Q: What surface does this antibody Fv cover on its target, a DUF7718 domain-containing protein from Chloroflexota?

A: The heavy chain covers a largely acidic helical stretch and the tail after it. The light chain's CDR-L1 sits where aromatic helix residues meet neighbouring strands. All structures and binding effects here come from computation rather than measurement.

Q: The target sequence is: MKEQGQVLSIVVIQYEAFIEGKWRAIVRFDEAHGFFHRDVLSPSGEQKKIPQPAIDKNMALTDAITHIKQFWLTYRQNYEDRLHEK

The starting antibody, numbered sequentially along each chain, is: VH: QVQLQESGGGLVQPRGSLKLSCAASGFTFSSSYMNWVRQAPGKGLEWVARIFKKSSSYATYYADSVRDRFTISRDDSQSMLYLQMNNLKTEDTGIYYCVRRISGQIFRYWGQGTTLTVSS VL: DIQLTQSPSSLAVSAGEKVTMNCKSSQNLLDPPFGEMSLAWYRQKPGQSPKLLIYWASKRQSGVPDRFTGSGSGTDFTLTISSVQAEDLAVYYCKQRLDATTFGGGTKLEIK

Here is the predicted structure of the unmutated complex.
Amino acid sequence: MKEQGQVLSIVVIQYEAFIEGKWRAIVRFDEAHGFFHRDVLSPSGEQKKIPQPAIDKNMALTDAITHIKQFWLTYRQNYEDRLHEK
Amino acid sequence: QVQLQESGGGLVQPRGSLKLSCAASGFTFSSSYMNWVRQAPGKGLEWVARIFKKSSSYATYYADSVRDRFTISRDDSQSMLYLQMNNLKTEDTGIYYCVRRISGQIFRYWGQGTTLTVSS
Amino acid sequence: DIQLTQSPSSLAVSAGEKVTMNCKSSQNLLDPPFGEMSLAWYRQKPGQSPKLLIYWASKRQSGVPDRFTGSGSGTDFTLTISSVQAEDLAVYYCKQRLDATTFGGGTKLEIK
């Protein structure tokens, strides 16, 4: 990424896990539509969108990585629970 | 349809042992986190134990009141949940429920319960 | 451990009346990964196993009549029954699972 005078690219940060034979998207951080948010993904394709504080892009990236490092297991367990729910 | 059926309750003397069973059907048992919850006569609900699934190495957790006396286990091939209860005390008397957790850590599905009475 | 205190311990009302019962947690029940309050309400009718009514503090479980409303956030939570019916005779429990699973002591609802 470049500084000064250039717009940084919109960053999509996605935690994926290998579950039952394939890579599955579990949670995604996204700045689409001008605000930072995270999407909690499910096996059905349903997703829960949670707003994140509006901050600069470097801090948004760092915060997303930190959040995933802290909560990846919780996200994975929730996804796995939903994989076989009716 | 999700179904949970407990069995194995009965009358036991203090310091005795008893093993409860829960037969599960209507869902993928091997992918589910399972729990035991109990209720003393005329009293509220108390969580007893939880067992994780194979991908979490069947990790187990216990309430302080039963730690080192109770052992939760499962047999995924038979879709069975178990609770081995040793060194029973009169305080352990109550109805024991088999409970399936769903996403959001919600106790959505409960069995009918089996009654344990610990009396001298 | 997170403690849940329910009040009142019991109450009696006539059919058709509004009932409010409370659950207070010793700690904030916000679940940071999912942005939800990790608080549920269960109803246990006499001789029956508990049944889920409300999850995430305010979400009504499928099949639960709309007279049941959950509200609150943080540490203070409320279950409201807008027009009590005879079948609502039960003990109502709140439950949290943010750290370990705990239940409140219950609120017994009687119908005059």

I'll mark antibody residues heavy or light, leaving the target's unmarked. What comes of heavy T28L, heavy S55Y and light P33F together?

A: Heavy T28 rests on H84, and heavy S55 grazes E80. Light P33 nestles against F71, T74 and Y75, its backbone hydrogen-bonding to R38 and Y75. This mutant is expected to hurt binding. It cannot be placed reliably, so its contacts offer no explanation.

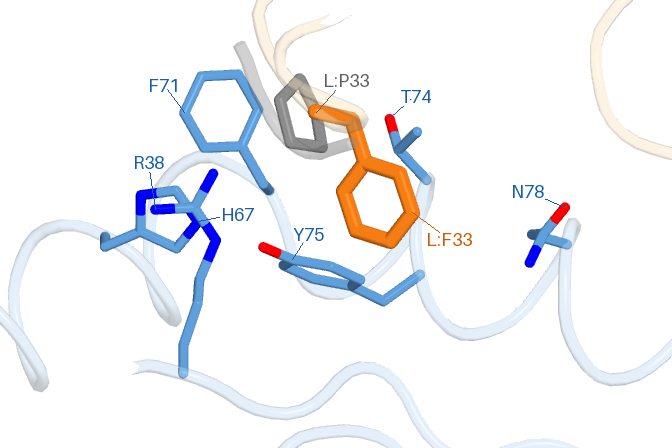
Light P33F is overlaid on the earlier pose near R38, F71 and Y75, with the old side chain gray, the new one orange and target residues blue. These views use one predicted model apiece and draw its polar contacts as dashes; a bond that most other predictions lack is treated as absent in the text.

Q: What about heavy Y33H, heavy R101Y and light P33K?

A: Heavy Y33 lies against Q77, heavy R101 forms a salt bridge with D81, and light P33 meets the aromatic patch. These replacements are also expected to hurt, and no dependable pose emerges. Losing the bridge or bringing lysine near the positive R38 could contribute.

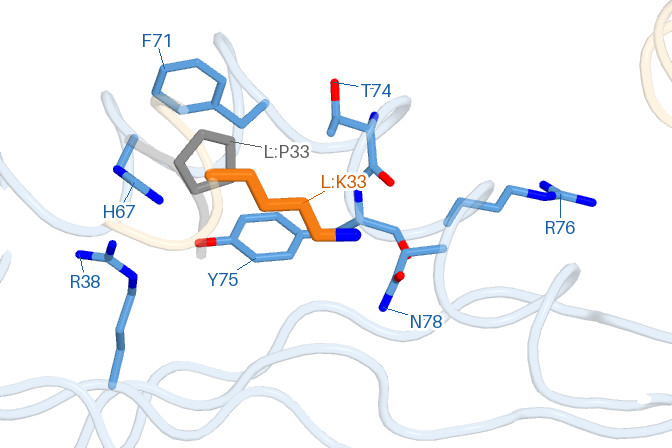
Light P33K is overlaid on the earlier pose beside R38, F71 and Y75.

Q: And heavy I106R alone?

A: This CDR-H3 isoleucine has no consistent target contact. Arginine is expected to help, making this mutant the current lead. It forms a salt bridge with E85, suggesting that a long, positive side chain reaches a charge isoleucine cannot use.

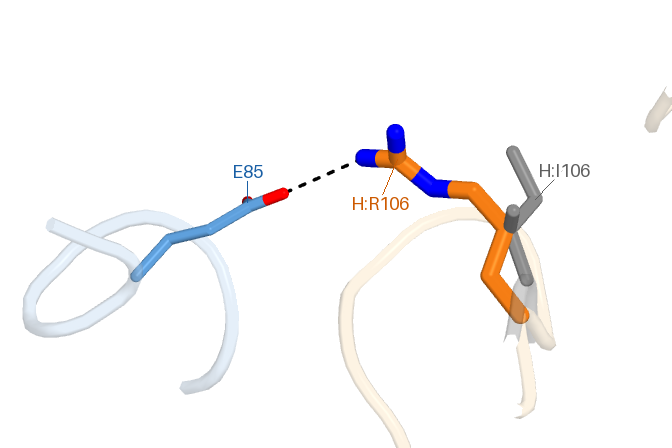
Heavy I106R is shown with E85.

Q: On that lead, what do heavy Y33T, heavy G104P and light F34L do?

A: Heavy Y33 here contacts Q77 and D81 and hydrogen-bonds to E80. Heavy G104 brushes N78, while light F34 fits against V40, T74, Y75 and N78. The combination is expected to hurt badly. Its placement is uncertain, but removing two rings and constraining CDR-H3 with proline are plausible costs.

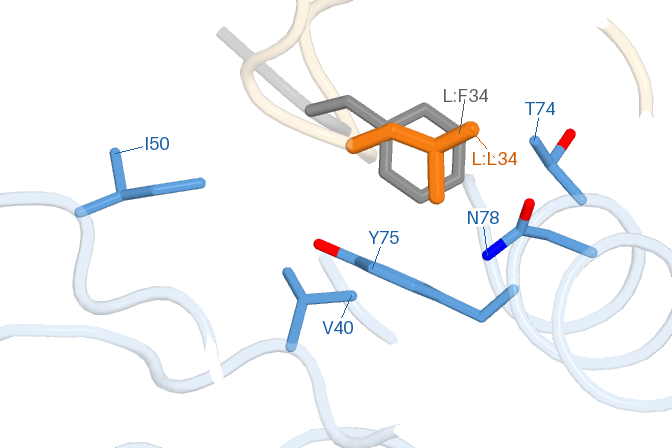
Light F34L appears among V40, I50, T74, Y75 and N78.

Q: How about heavy R100K with light G35N?

A: Heavy R100 only skims H84 and E85, as light G35 does R38 and I50. The pair is expected to help and joins the current lead. The lysine has no steady partner, while the asparagine rests against I50. Heavy S31 gains a hydrogen bond to H84, and heavy I102 eases off E85. Filling the space beside I50 may explain the gain, though neither replacement is isolated.

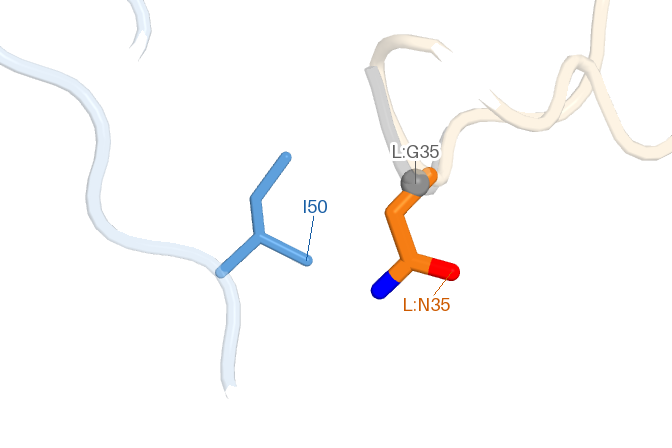
Light G35N is shown with I50.

Q: What does heavy K53R do?

A: This CDR-H2 lysine lies along E80 and forms a salt bridge with it. Little change in binding is expected, so the lead stays. Arginine still touches E80 but bridges to D81, and heavy S31 loses its H84 bond. One charge pair apparently substitutes for another.

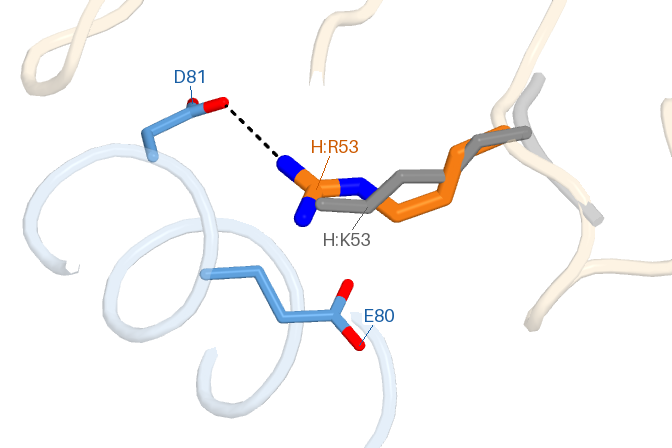
Heavy K53R appears with E80 and D81.

Q: And heavy K53R together with heavy S31N?

A: The lysine pairs with E80, and the serine touches and hydrogen-bonds to H84. Again, the expected effect is neutral. Asparagine preserves both H84 contacts, and arginine bridges to E80 and D81. The contacts don't explain why the added bridge brings no gain.

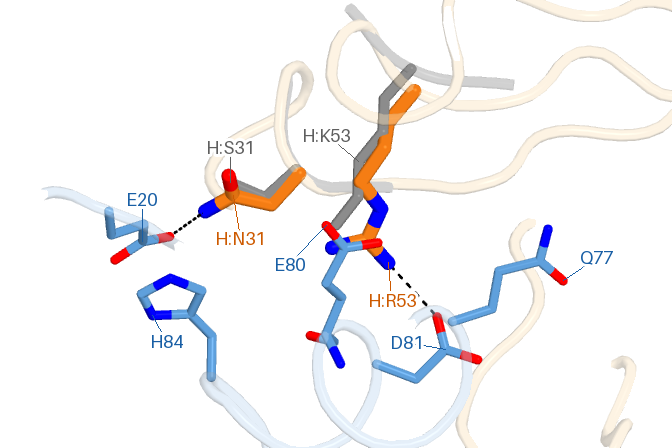
Heavy S31N and K53R are drawn with Q77, E80, D81 and H84.

Q: What happens with light P33Y by itself?

A: The proline sits against F71, T74 and Y75, with backbone bonds to R38 and Y75. Tyrosine is expected neither to help nor to hurt, and is not kept. The antibody shifts, with the ring meeting I26, V40, Y75, N78, Y79 and R82 and the hydroxyl bonding to L41's backbone. CDR-H2 gains contacts with L73 and E80, but heavy S103 loses its R82 contact and backbone bond to E85. Gains and losses seem to cancel.

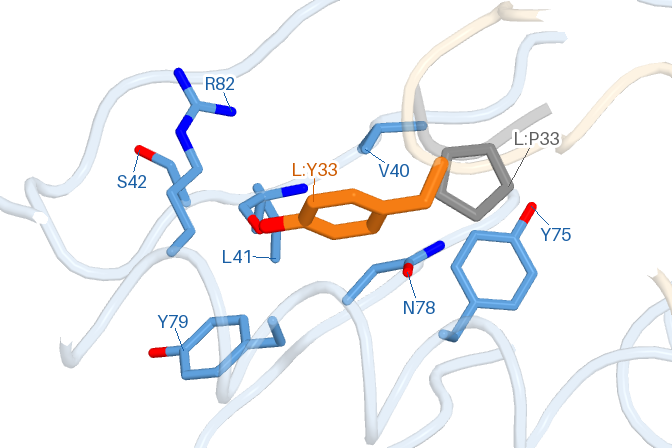
Light P33Y appears near V40, L41, Y75 and Y79, with the old binder overlaid on the new pose.

Q: What of heavy Y33F, S56T and S103R?

A: Heavy Y33 engages Q77, E80 and D81, and heavy S56 grazes L73 and Q77. Heavy S103 touches R82 and bonds to E85 through both backbone and side chain. This set is expected to hurt greatly, and its pose is unresolved. Arginine may be too bulky for the serine's place and repel R82, though the other replacements could matter too.

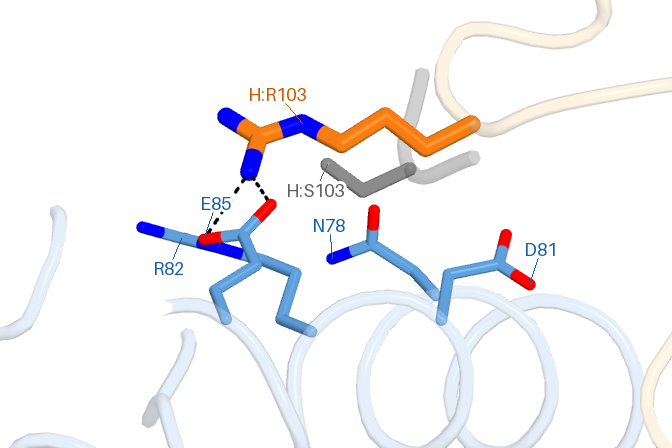
Heavy S103R is shown with N78, D81, R82 and E85.

Q: How does heavy I102V with heavy R106Y fare?

A: The isoleucine lightly brushes D81 and E85, and the arginine bridges to E85. Replacing them is expected to hurt. Valine keeps the faint contacts, but tyrosine finds no stable partner, and heavy S55 loses a bond to E80. The missing charge pair is the likeliest cause, despite new CDR-H3 contacts with N78 and D81.

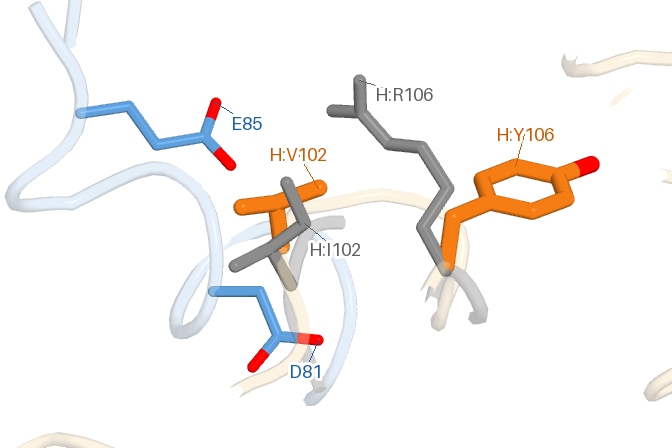
Heavy I102V and R106Y appear beside D81 and E85.

Q: And heavy F52V with heavy I102F?

A: Heavy F52 leans on Q77, while heavy I102 skims D81 and E85. Binding is expected to stay about level. The new ring rests on E85, but valine loses touch with Q77, and several hydrogen bonds move or disappear. Packing gained in one loop may offset packing lost in another.

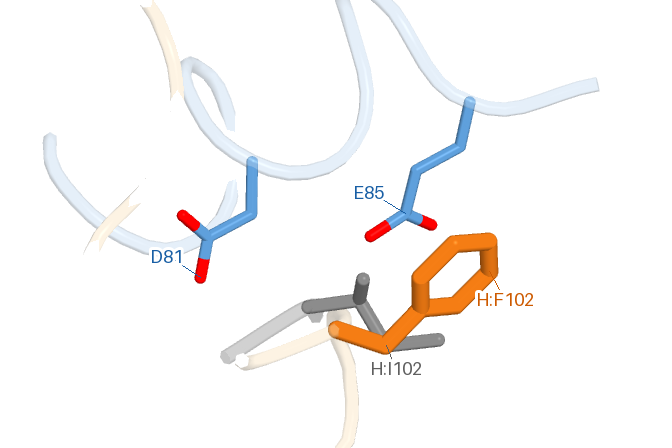
Heavy I102F is drawn with D81 and E85.

Q: What about heavy F52W with light F34I?

A: Heavy F52 contacts Q77. Light F34 lies among V40, T74, Y75 and N78, its backbone bonding to K48. These replacements are expected to hurt severely, leaving no trustworthy pose. Branched isoleucine may fill a flat ring's space poorly, or tryptophan may crowd the helix.

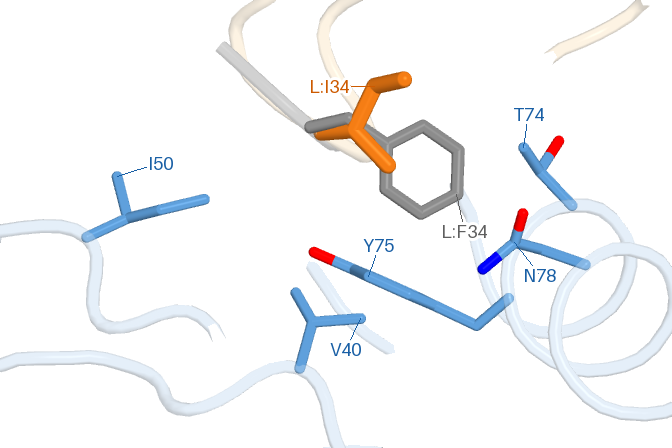
Light F34I is overlaid on the earlier pose near V40, T74, Y75 and N78.

Q: Suppose heavy Y33T comes with light F34M?

A: The tyrosine engages Q77, E80 and D81, and the phenylalanine spans V40 and the helix. This mutant is expected to hurt. Threonine only grazes D81. Methionine retains V40 and the K48 backbone bond but loses T74, Y75 and N78, suggesting that a ring is better at reaching both strand and helix.

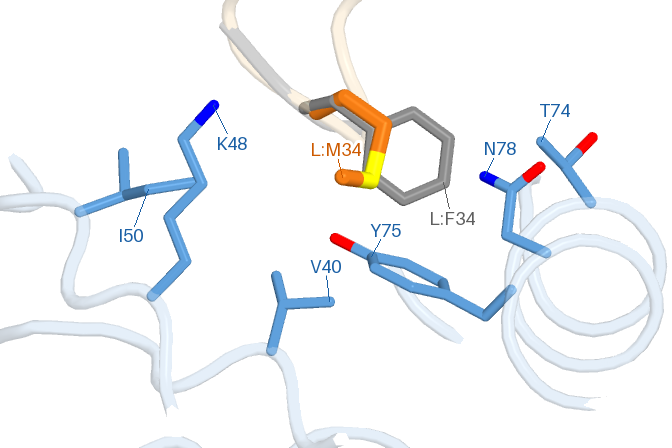
Light F34M appears with V40, K48, T74, Y75 and N78.

Q: What follows from heavy I102H, light N35A and light E36N?

A: Heavy I102 brushes D81 and E85, light N35 rests on I50, and light E36 forms a salt bridge with K48. The expectation is that they hurt considerably. The antibody shifts, alanine just reaches K48, and the other new residues lack steady contacts. Losing the hold on I50 and K48 probably outweighs fresh heavy-chain contacts along the helix.

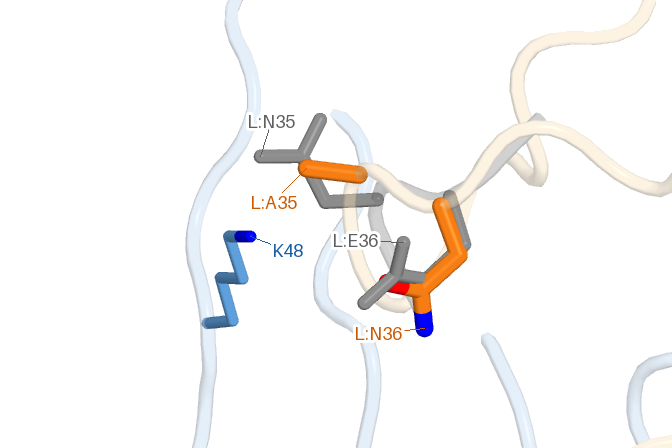
Light N35A and E36N appear near K48, with the old binder overlaid on the new pose.

Q: And heavy K53R, heavy I102L and light T101I?

A: Heavy K53 pairs with E80, heavy I102 skims D81 and E85, and light T101 in CDR-L3 has no regular partner. No real difference is expected, and the lead is unchanged. Arginine bridges to E80 and D81, leucine meets E85, and light I101 remains unengaged. Heavy Y33 loses its E80 bond, perhaps offsetting the gains.

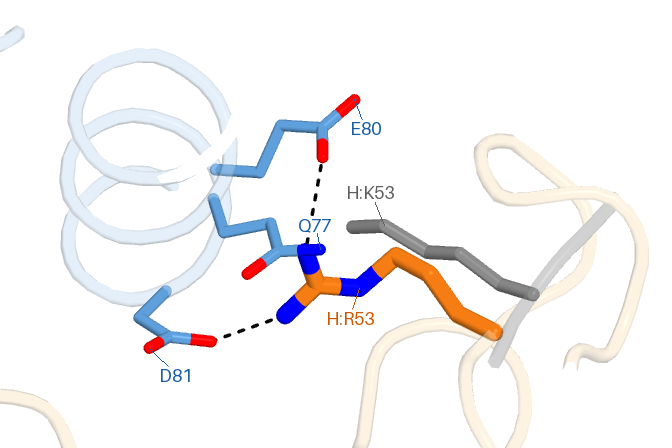
Heavy K53R is shown with Q77, E80 and D81.

Q: What about heavy Y33I, K53R and K100R?

A: Heavy Y33 touches Q77 and D81 and shares E80 with heavy K53, while heavy K100 has no lasting contact. This mutant is expected to help and becomes the current lead. Isoleucine only grazes Q77 and D81, but heavy R53 bridges to E80 and D81 and hydrogen-bonds to Q77. Heavy S56 also bonds to Q77, heavy I102 settles against E85, and the restored heavy R100 skims H84 and E85. Since heavy K53R alone is neutral, removing the tyrosine may give it room, though the reversion could contribute.

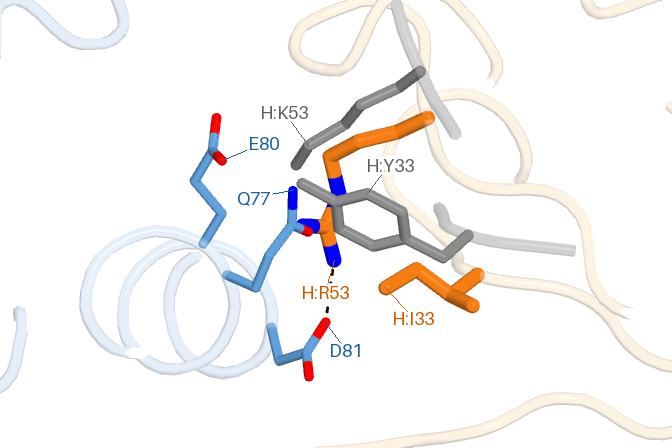
Heavy K53R and Y33I are drawn with Q77, E80 and D81.

Q: From there, what do light P32E and P33E do?

A: Both prolines touch F71 and bond through their backbones to R38, and light P33 also engages T74 and Y75. The glutamates are expected to hurt substantially, with no reliable placement. They may loosen the loop and force charge against aromatic surface.

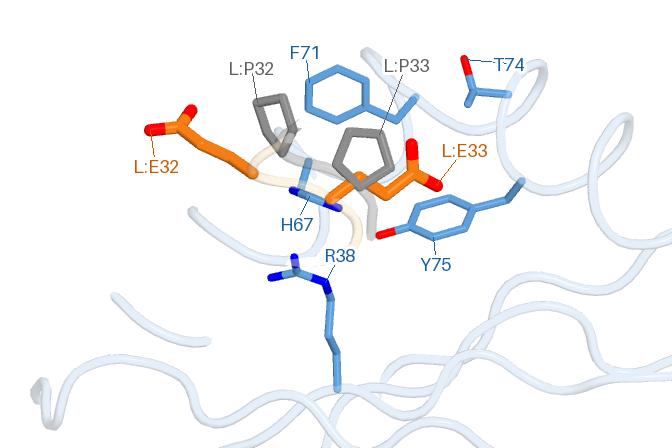
Light P32E and P33E are overlaid on the earlier pose near R38, F71 and Y75.

Q: And heavy R53E with heavy G104K?

A: The arginine holds Q77, E80 and D81, and the glycine brushes N78. This pair is expected to hurt sharply. No clear pose emerges, but glutamate would probably repel the two acids, and lysine may not fit where glycine does.

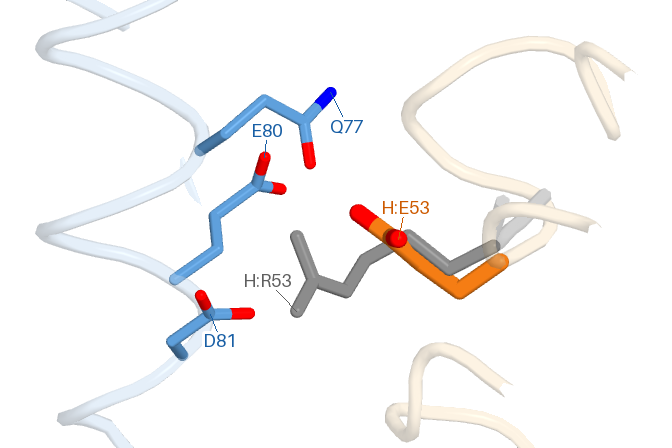
Heavy R53E is overlaid on the earlier pose beside Q77, E80 and D81.

Q: Which design comes out best overall?

A: The one carrying heavy Y33I, K53R and I106R with light G35N. It is predicted to bind far better than the start, with moderate confidence in its modelled interface.

Its sequence is: VH: QVQLQESGGGLVQPRGSLKLSCAASGFTFSSSIMNWVRQAPGKGLEWVARIFRKSSSYATYYADSVRDRFTISRDDSQSMLYLQMNNLKTEDTGIYYCVRRISGQRFRYWGQGTTLTVSS VL: DIQLTQSPSSLAVSAGEKVTMNCKSSQNLLDPPFNEMSLAWYRQKPGQSPKLLIYWASKRQSGVPDRFTGSGSGTDFTLTISSVQAEDLAVYYCKQRLDATTFGGGTKLEIK

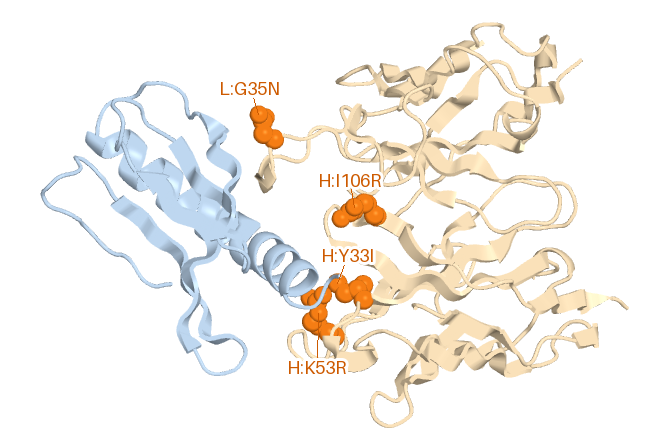
The whole complex shows the target in pale blue and the binder in pale orange, with side chains that differ from the start as orange spheres.

Q: So what does this target want from a binder?

A: The predictions favor positive side chains facing its acids: heavy R53 at E80 and D81, heavy R101 at D81, and heavy R106 at E85. Only heavy R106 shows a benefit in isolation, while heavy R53 is favored alongside heavy I33 and R100. Small hydroxyl side chains at heavy S55, S56 and S103 supply hydrogen bonds.

In CDR-L1, they favor prolines at light 32 and 33 against the aromatic patch, although tyrosine at light 33 is tolerated in a shifted pose. They also favor the ring of light F34 between V40 and the helix, light N35 against I50, and acidic light E36 opposite K48.

They disfavor aliphatic replacements for light F34, charges at the two prolines, bulk at heavy S103, replacing heavy G104, and removing or reversing the salt-bridging charges. Those warnings all come from combined replacements, so each position's share remains an inference.